The surface our antibody Fv covers lies on a DUF2922 domain-containing protein from Lactobacillus. It takes in a strand, a helix and the loop after that helix, mixing hydrophobic side chains with charged ones.

Here is the target: MNKVLKLIFNNSKGKTSVITLHNPKSVDADTAKAAMQKIIDANIFDNAEINPYATIVGAKYYETQSTPIFDAE

And here is the starting design: VH: QVQLQQSGPGLVKPSQTLSLTCGISGDSVSNTGSSWNWLRQSPSRGLEWLGRTFYKSKWINDYAVSMKSRITINPDTSRNQFSLQLNSVTPEDTAVYYCARRGGIGGGRGKTAFDVWGRGTLVTVSS VL: QSVLTQPPSASGTPGQRVTISCSGSSSFIGYGGANWYQQVPGKPPKLLIYYANKRPSGVSDRFSGSKSGTSASLAISGLQSEDEADYYCEAFEILNGEFVFGGGTKLTVL

In silico complex, binder last:
Amino acid sequence: MNKVLKLIFNNSKGKTSVITLHNPKSVDADTAKAAMQKIIDANIFDNAEINPYATIVGAKYYETQSTPIFDAE
Amino acid sequence: QVQLQQSGPGLVKPSQTLSLTCGISGDSVSNTGSSWNWLRQSPSRGLEWLGRTFYKSKWINDYAVSMKSRITINPDTSRNQFSLQLNSVTPEDTAVYYCARRGGIGGGRGKTAFDVWGRGTLVTVSS
Amino acid sequence: QSVLTQPPSASGTPGQRVTISCSGSSSFIGYGGANWYQQVPGKPPKLLIYYANKRPSGVSDRFSGSKSGTSASLAISGLQSEDEADYYCEAFEILNGEFVFGGGTKLTVL
Repeated sequence: MNKVLKLIFNNSKGKTSVITLHNPKSVDADTAKAAMQKIIDANIFDNAEINPYATIVGAKYYETQSTPIFDAE
Repeated sequence: QVQLQQSGPGLVKPSQTLSLTCGISGDSVSNTGSSWNWLRQSPSRGLEWLGRTFYKSKWINDYAVSMKSRITINPDTSRNQFSLQLNSVTPEDTAVYYCARRGGIGGGRGKTAFDVWGRGTLVTVSS
Repeated sequence: QSVLTQPPSASGTPGQRVTISCSGSSSFIGYGGANWYQQVPGKPPKLLIYYANKRPSGVSDRFSGSKSGTSASLAISGLQSEDEADYYCEAFEILNGEFVFGGGTKLTVL
């Protein structure tokens, strides 16, 4: 199974910006919100005109699964 | 040109409060482009960020998860300094303590890296 | 224990190129890179590289940084005896929301 955690923000122009964590530990909503607020406050972007992490939109797990129909041998 | 001047006692008894002060010249503690940080370094734990204070529409404090039950960092705008108080110390808190600015590199306004450091204060916790 | 992993030591001969790695799967390295610091014994750390690959004024262009995935690398070219020091990477740890340092790499110039 391929499972990722997506932390979803709006940038300072109102467009989405996403941080993706691969194979994440399970987190609850309060932990995710607190981490996302610290990313906003950390100011870890360069001198760009756009703040990529301006407001919190949400956090979601995405999980994908493939079921083979056949494999050539 | 920004300089940080640390002061405070180098010996603290177990269970007491460690208290340090960092004076700032060449910048303002209320400068929104900077944050004001405490760190420490010991052989057993290496280099650790403890927390920060900074101004963004209001004063914000941000502490390492492991420290937040014992730590307080306060700005003092009238003296242009910021302080560290660490309660209930044990010998494991023995370390060199640093204050550091995170901000303003190459004229930038972001808080991008720890670009100015104090000289360090060895604090020994011993009876 | 450390969120950021560095080799504990590295070595090279004068004039050579050496690299020091830093990795952390839950770190912000992939989005903003790592910062790198040099520490000579008895002194505070000194910023060498910020935002993955940028040098502050006064830092030699022999020092360079890069990133790939959740890993960062510091390279020192034209190695000199004064480069013998401890080197630390630093990055934002995403889930705890705090700045973290690697365990450090002691560089020896042979």

Every structure and binding effect we discuss comes from computation rather than measurement. Numbering runs sequentially along each chain. Binder residues carry VH or VL, and unprefixed residues are the target's.

At the start, VL F28 and VL Y31 rest on I19 in the strand, and VL I94 and VL L95 on L21. VL F92 lies against the helix. Salt bridges join VH K56 to D41 and VL K54 to D46.

Our first candidate combines VH F to S at position 54, VL N to D at position 96 and VL G to Y at position 97. It yields a binder predicted to grip less firmly than the start. Originally, VH F54 rests on D41, VL N96 has a backbone hydrogen bond with K38, and VL G97 grazes K38. The candidate has no reliable pose, so the cause stays open.

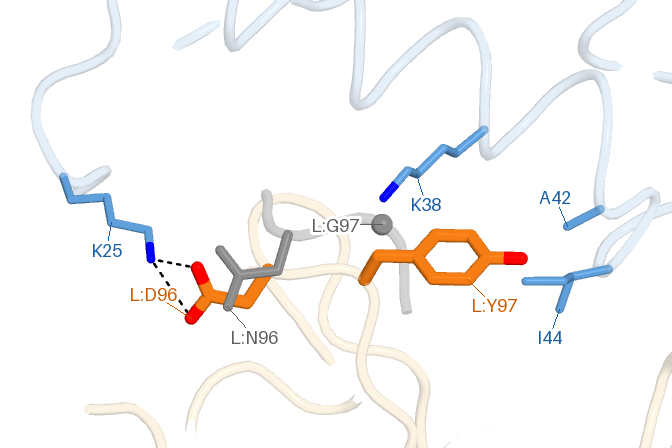
VL G to Y at position 97 and N to D at position 96, old side chains gray and new orange, with target K38 and A42 in blue. Here and below, any dashes link polar atoms that lie close in one sampled model; a bond that most other predictions lack is treated as absent in the text.

Next come VH G to S at position 110, VH K to R at position 111 and VL Y to I at position 31; relative to the running best, predicted binding is about unchanged. VL I31 gives up tyrosine's hydrogen bond to the T20 backbone but adds hydrophobic contact with I39, I44 and F45, perhaps an even trade. Neither VH position engages much. We keep the starting design.

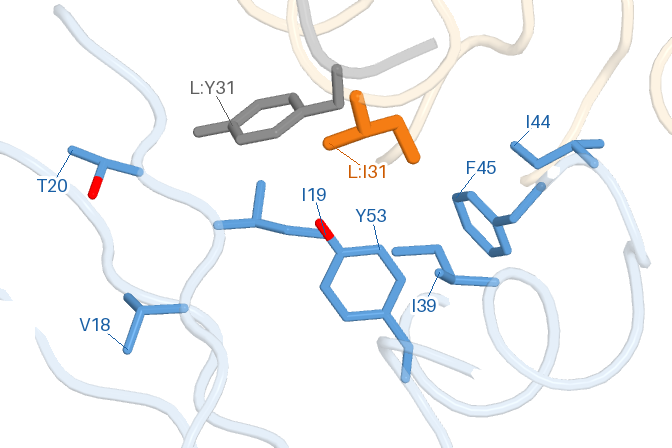
VL Y to I at position 31, with target I19, T20, I39, I44 and F45.

What VH G to D at position 110, VL F to Y at position 28 and VL F to N at position 92 do to modelled binding is weaken it greatly. The original VL F28 contacts I19, I44 and Y53, and VL F92 contacts K38, I39 and A42. Added polarity may suit these largely greasy patches poorly, though no dependable pose confirms that.

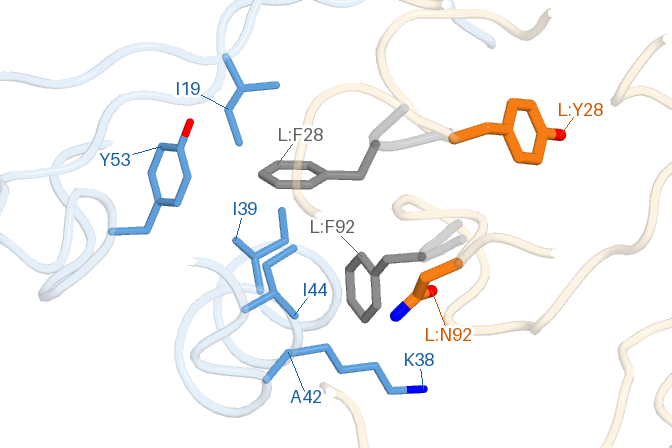
VL F to N at position 92 and F to Y at position 28, with target I19, I39 and I44.

The bottom line on VH K to S at position 111, VL F to Q at position 28 and VL Y to K at position 31 is poorer predicted binding. Two aromatic rings on I19 give way to flexible polar side chains, plausibly costing hydrophobic contact, but their placement is uncertain.

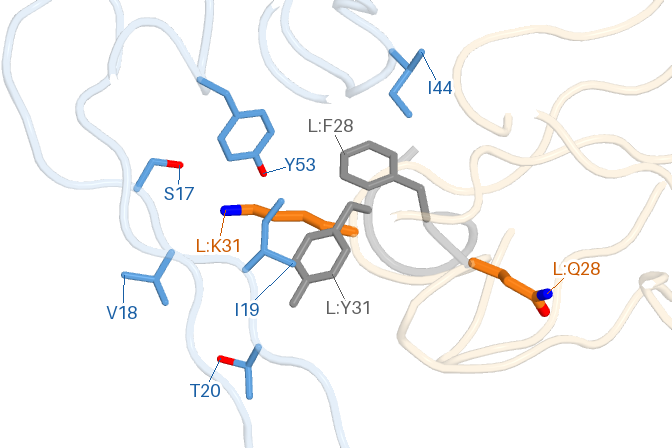
VL Y to K at position 31 and F to Q at position 28, with target I19 and T20.

Relative to the running best, a candidate with VH K to N at position 111, VL Y to K at position 31 and VL G to A at position 97 is expected to bind about the same. The pose shifts, VL K31 leaves the strand, and both salt bridges go. In apparent compensation, VH N111 hydrogen-bonds to the A42 backbone and meets I44, while VL A97 leans on K38. Nothing is carried forward.

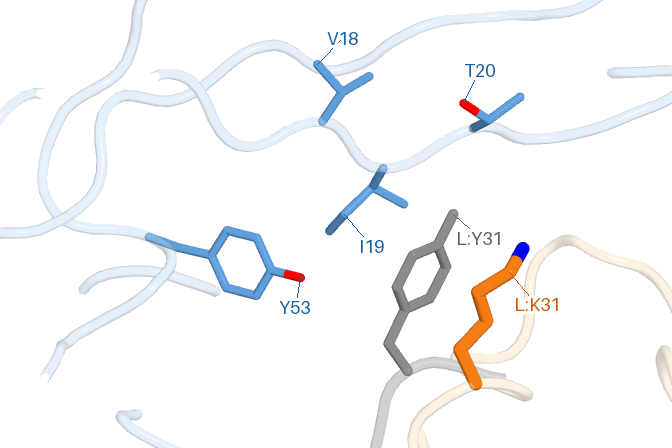
VL Y to K at position 31, with target I19 and T20.

Combining VH G to Y at position 110, VL F to V at position 92 and VL I to L at position 94 yields a looser predicted grip. Valine offers the helix less surface than phenylalanine, and leucine reshapes the side chain that meets L21. Without a trustworthy pose, we cannot assign the loss.

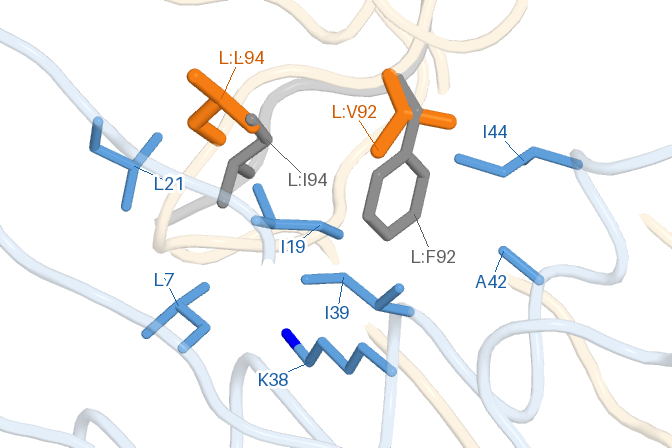
VL I to L at position 94 and F to V at position 92, with target L21, I39 and A42.

Now take VL F to Y at position 92, I to D at position 94 and F to R at position 99; computed binding deteriorates. The new arrangement is unresolved, but charges replace the hydrophobic partners of L21 and A42, and burying charge is generally costly.

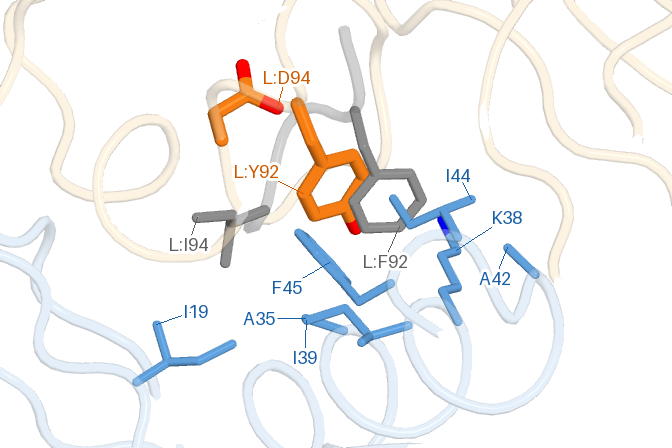
VL F to Y at position 92 and I to D at position 94, with target K38, I39 and A42.

What VH K to R at position 111 and VL G to E at position 30 do to predicted binding is strengthen it. Where lysine only brushes A42 and N43, VH R111 hydrogen-bonds to the D41 backbone and pairs its own backbone with that of N43. D46 switches its salt bridge from VL K54 to VH R109. VL E30 has no steady contact, yet the same arginine appears in our second candidate without a gain, so we cannot credit it alone. This becomes the running best.

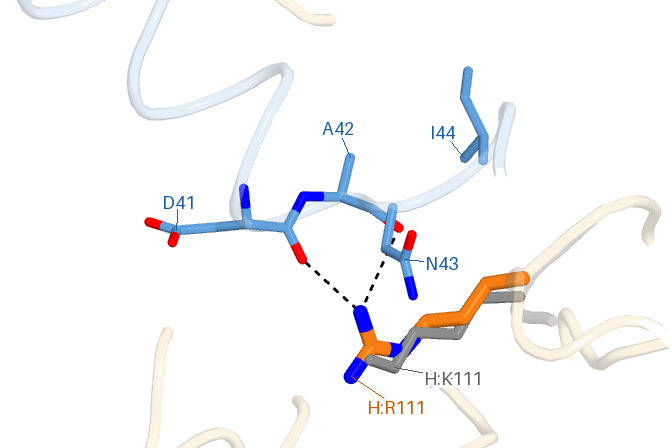
VH K to R at position 111, with target D41, A42 and N43.

The verdict on VH R to A at position 52, VH G to S at position 108 and VL I to L at position 29 is greatly improved binding in the model. VH A52 drops arginine's contact with A42, VH S108 only skims the loop, and VL L29 has no stable partner. VL N96 regains its backbone hydrogen bond with K38, but these contacts hardly explain so large a gain. All three substitutions join the running best.

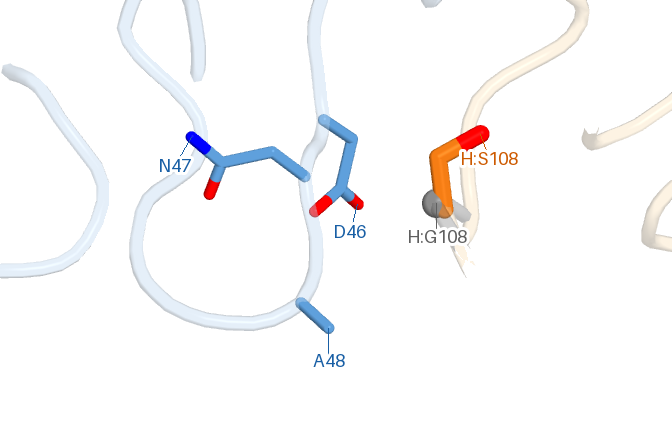
VH G to S at position 108, with target D46, N47 and A48.

Relative to that design, one with VH R to T at position 109 and G to S at position 110 is expected to bind worse. In the running best, both positions pair backbone to backbone with D46. Their replacements hydrogen-bond to N43 and F45 instead, suggesting the loops fall out of alignment, and VL F28 loses I19, I39 and F45.

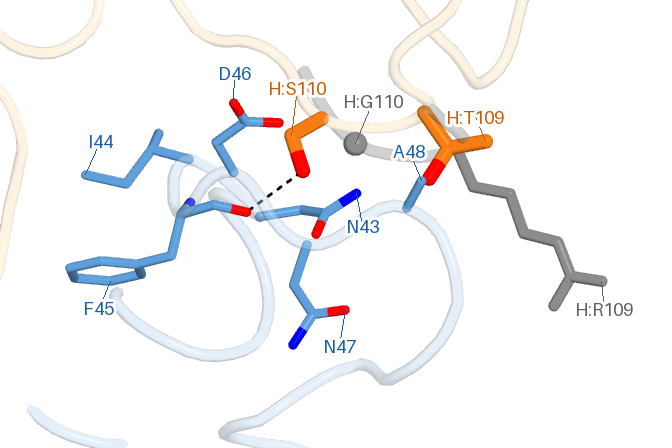
VH R to T at position 109 and G to S at position 110, with target N43, F45 and D46.

Together, VH R to L at position 102, VL F to M at position 28 and VL G to E at position 97 yield a far weaker predicted grip. In the running best, VL F28 nestles among I19, I39, I44, F45 and Y53, while the other two positions make glancing contact. Methionine may fill that space less well, but no reliable pose emerges.

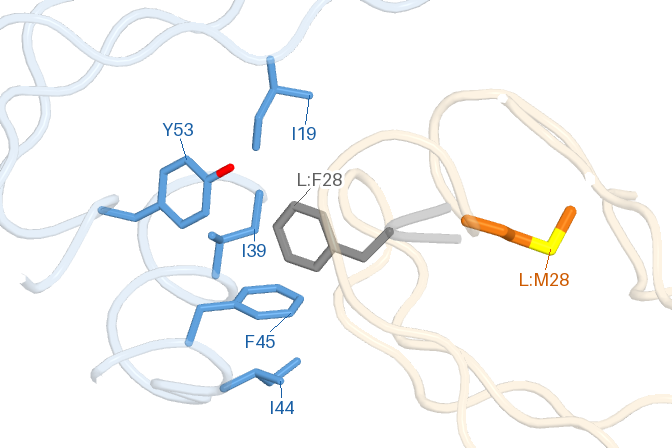
VL F to M at position 28, overlaid on the earlier pose, with target I19, I39, I44, F45 and Y53.

Next are VH S to N at position 108, G to A at position 110 and R to L at position 111; predicted binding deteriorates sharply. The hydrogen bonds from this VH loop to the backbones of D41, N43 and D46 disappear. Leucine's side chain cannot donate a hydrogen bond, and alanine may restrict a bend that glycine allows.

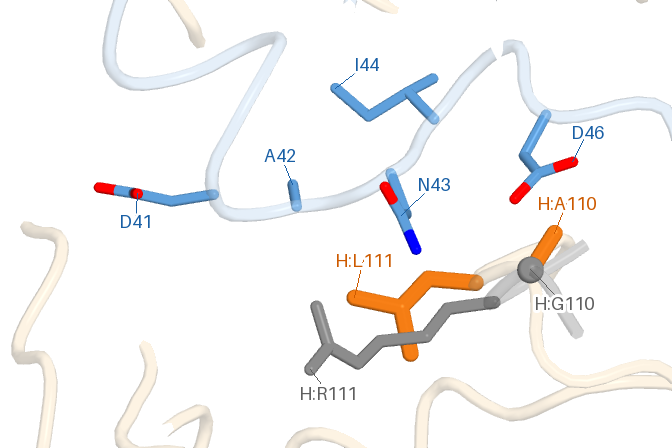
VH R to L at position 111 and G to A at position 110, with target D41, N43 and D46.

What VH F to T at position 54, VH R to T at position 111 and VL G to N at position 97 do to computed binding is weaken it severely. Two partners of D41, the ring and the arginine, are replaced at once. Threonine may be too short for either role, though the pose is uncertain.

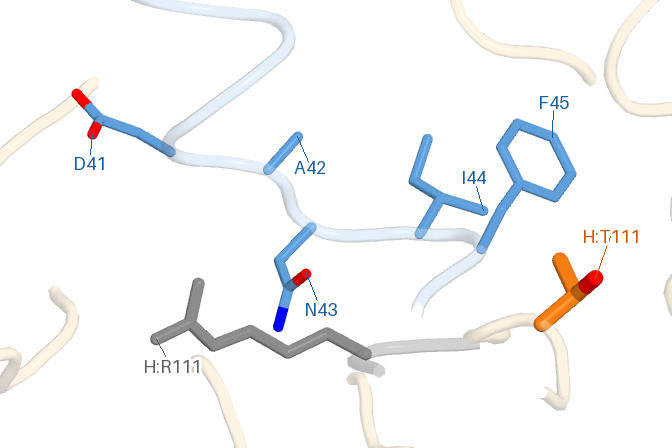
VH R to T at position 111, overlaid on the earlier pose, with target D41 and N43.

The bottom line on VH R to Y at position 109 and R to T at position 111 is much poorer predicted binding. VH Y109 keeps A48 but loses D46, and VH T111 holds nothing steadily. Even the unchanged VH G110 loses its bond to D46, suggesting these residues hold on as a unit.

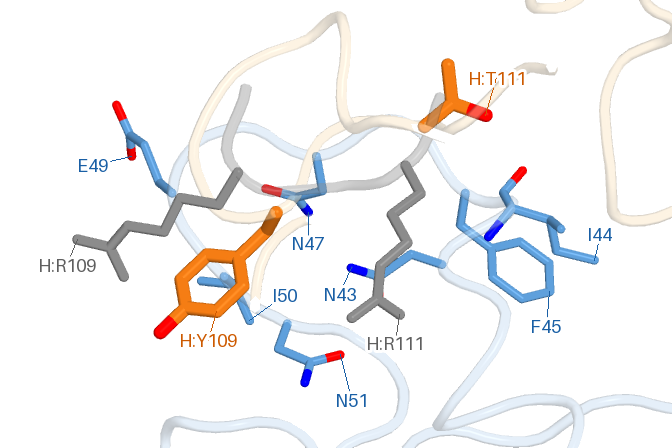
VH R to Y at position 109 and R to T at position 111, with target N43, I44 and N47.

Against the running best, a candidate with VH S to K at position 108, VH G to Y at position 110 and VL Y to E at position 31 is expected to bind far worse. VH Y110 contacts N43, D46 and N47, VL E31 hydrogen-bonds to Y53, and VH K108 merely brushes D46. Both backbone pairings with D46 vanish, however, and the new contacts apparently cannot compensate.

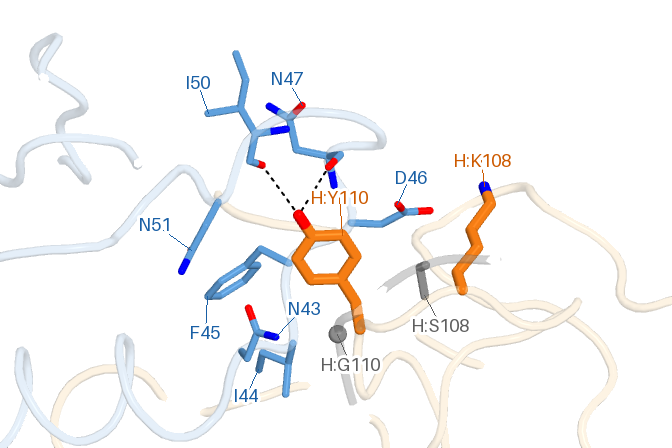
VH G to Y at position 110 and S to K at position 108, with target N43, D46 and N47.

Pairing VL F to R at position 28 with VL Y to I at position 31 yields a binder modelled to grip less firmly. VL I31 meets I19 and F45, but VL R28 leaves the hydrophobic cluster, plausibly because of its charge. The VH backbone bonds to D46 go too.

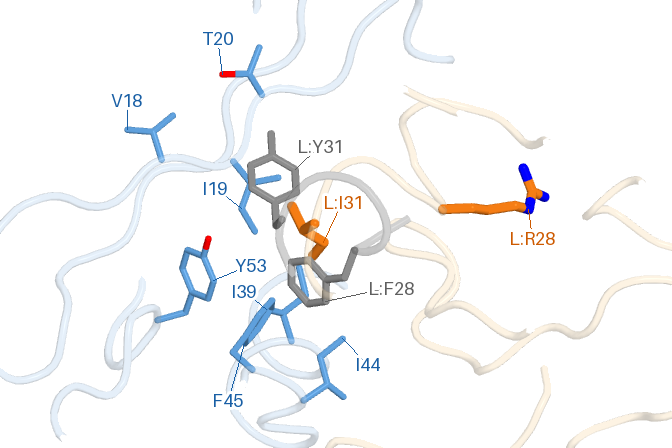
VL Y to I at position 31 and F to R at position 28, with target I19, I44 and F45.

Now consider VH S to T at position 108, R to Y at position 109 and R to V at position 111; predicted binding deteriorates greatly. The segment seems to slide along the target: VH T108 bonds to the A48 backbone, VH Y109 reaches E49, I50 and N51, and VH V111 sits on D46. Its earlier hydrogen bonds are lost.

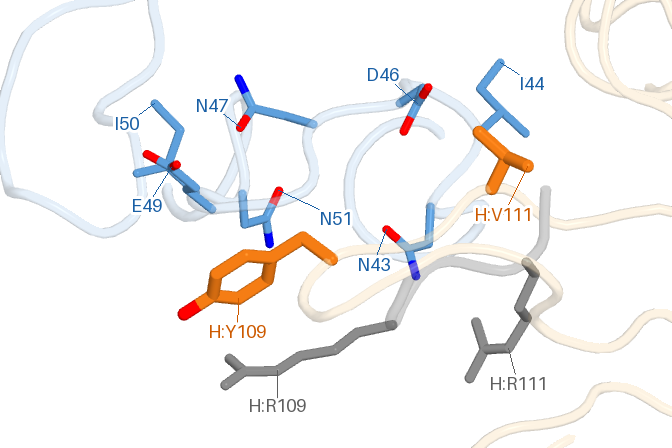
VH R to Y at position 109 and R to V at position 111, with target D46, E49, I50 and N51.

What VL Y to L at position 31, L to Y at position 95 and G to S at position 97 do to predicted binding is strengthen it. VL Y95 keeps L21, extends to K25 and V27, and hydrogen-bonds to the K25 backbone, as suits a larger ring with a polar tip. VL S97 settles against K38, and VL S26 gains H22. These additions seem to outweigh VL L31 disengaging and VL F28 losing I19, I39 and F45, though no substitution is tested alone. We keep all three.

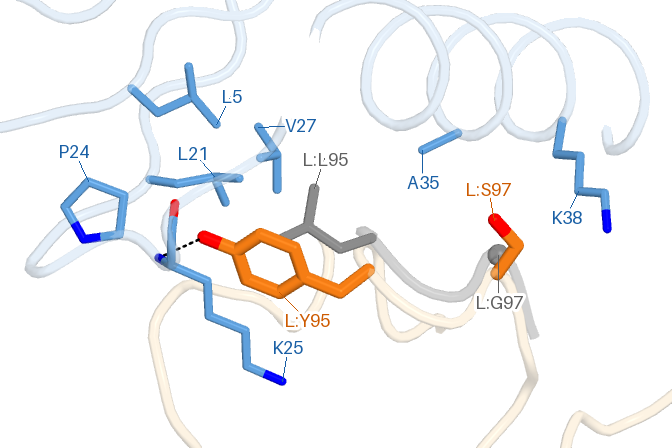
VL L to Y at position 95 and G to S at position 97, with target L21, K25, V27 and K38.

That gives us the best design overall, with a confidently modelled interface and far better predicted binding than the start: VH: QVQLQQSGPGLVKPSQTLSLTCGISGDSVSNTGSSWNWLRQSPSRGLEWLGATFYKSKWINDYAVSMKSRITINPDTSRNQFSLQLNSVTPEDTAVYYCARRGGIGGSRGRTAFDVWGRGTLVTVSS VL: QSVLTQPPSASGTPGQRVTISCSGSSSFLELGGANWYQQVPGKPPKLLIYYANKRPSGVSDRFSGSKSGTSASLAISGLQSEDEADYYCEAFEIYNSEFVFGGGTKLTVL

It carries VH A52, S108 and R111, along with VL L29, E30, L31, Y95 and S97.

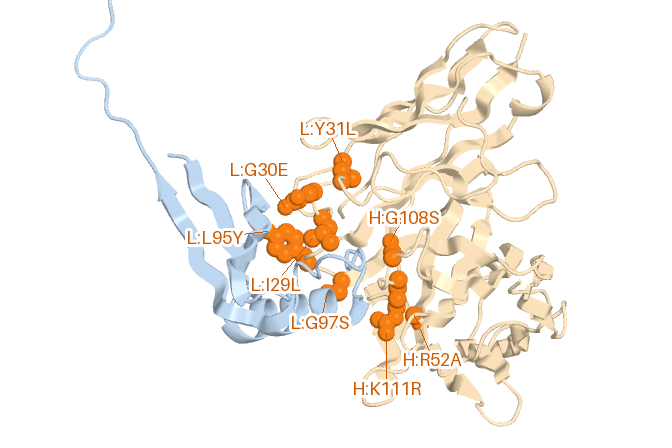
The whole final complex, target pale blue and binder pale orange, with side chains that differ from the start as orange spheres.

So what does this target want? The predictions favor VH R109, G110 and R111 lying along its loop, pairing with the backbones of D46 and N43 and reaching that of D41. Around D41 they keep hydrophobic VH F54 and VH I60 beside positive VH K56, while negative VH D62 pairs with K38.

From VL they favor hydrophobic and aromatic cover: VL L29 on I19 and F45, VL Y51 on F45, VL F92 and VL F99 on I44, VL I94 on L21 and I39, and VL Y95 stretching toward V27. Small VL S97 fits beside K38.

The predictions disfavor disturbing the VH arginine-glycine-arginine segment once it is seated, and every candidate replacing VH F54, VL F28 or VL F92 fares worse. Because those substitutions always come in groups, these cautions remain inferences.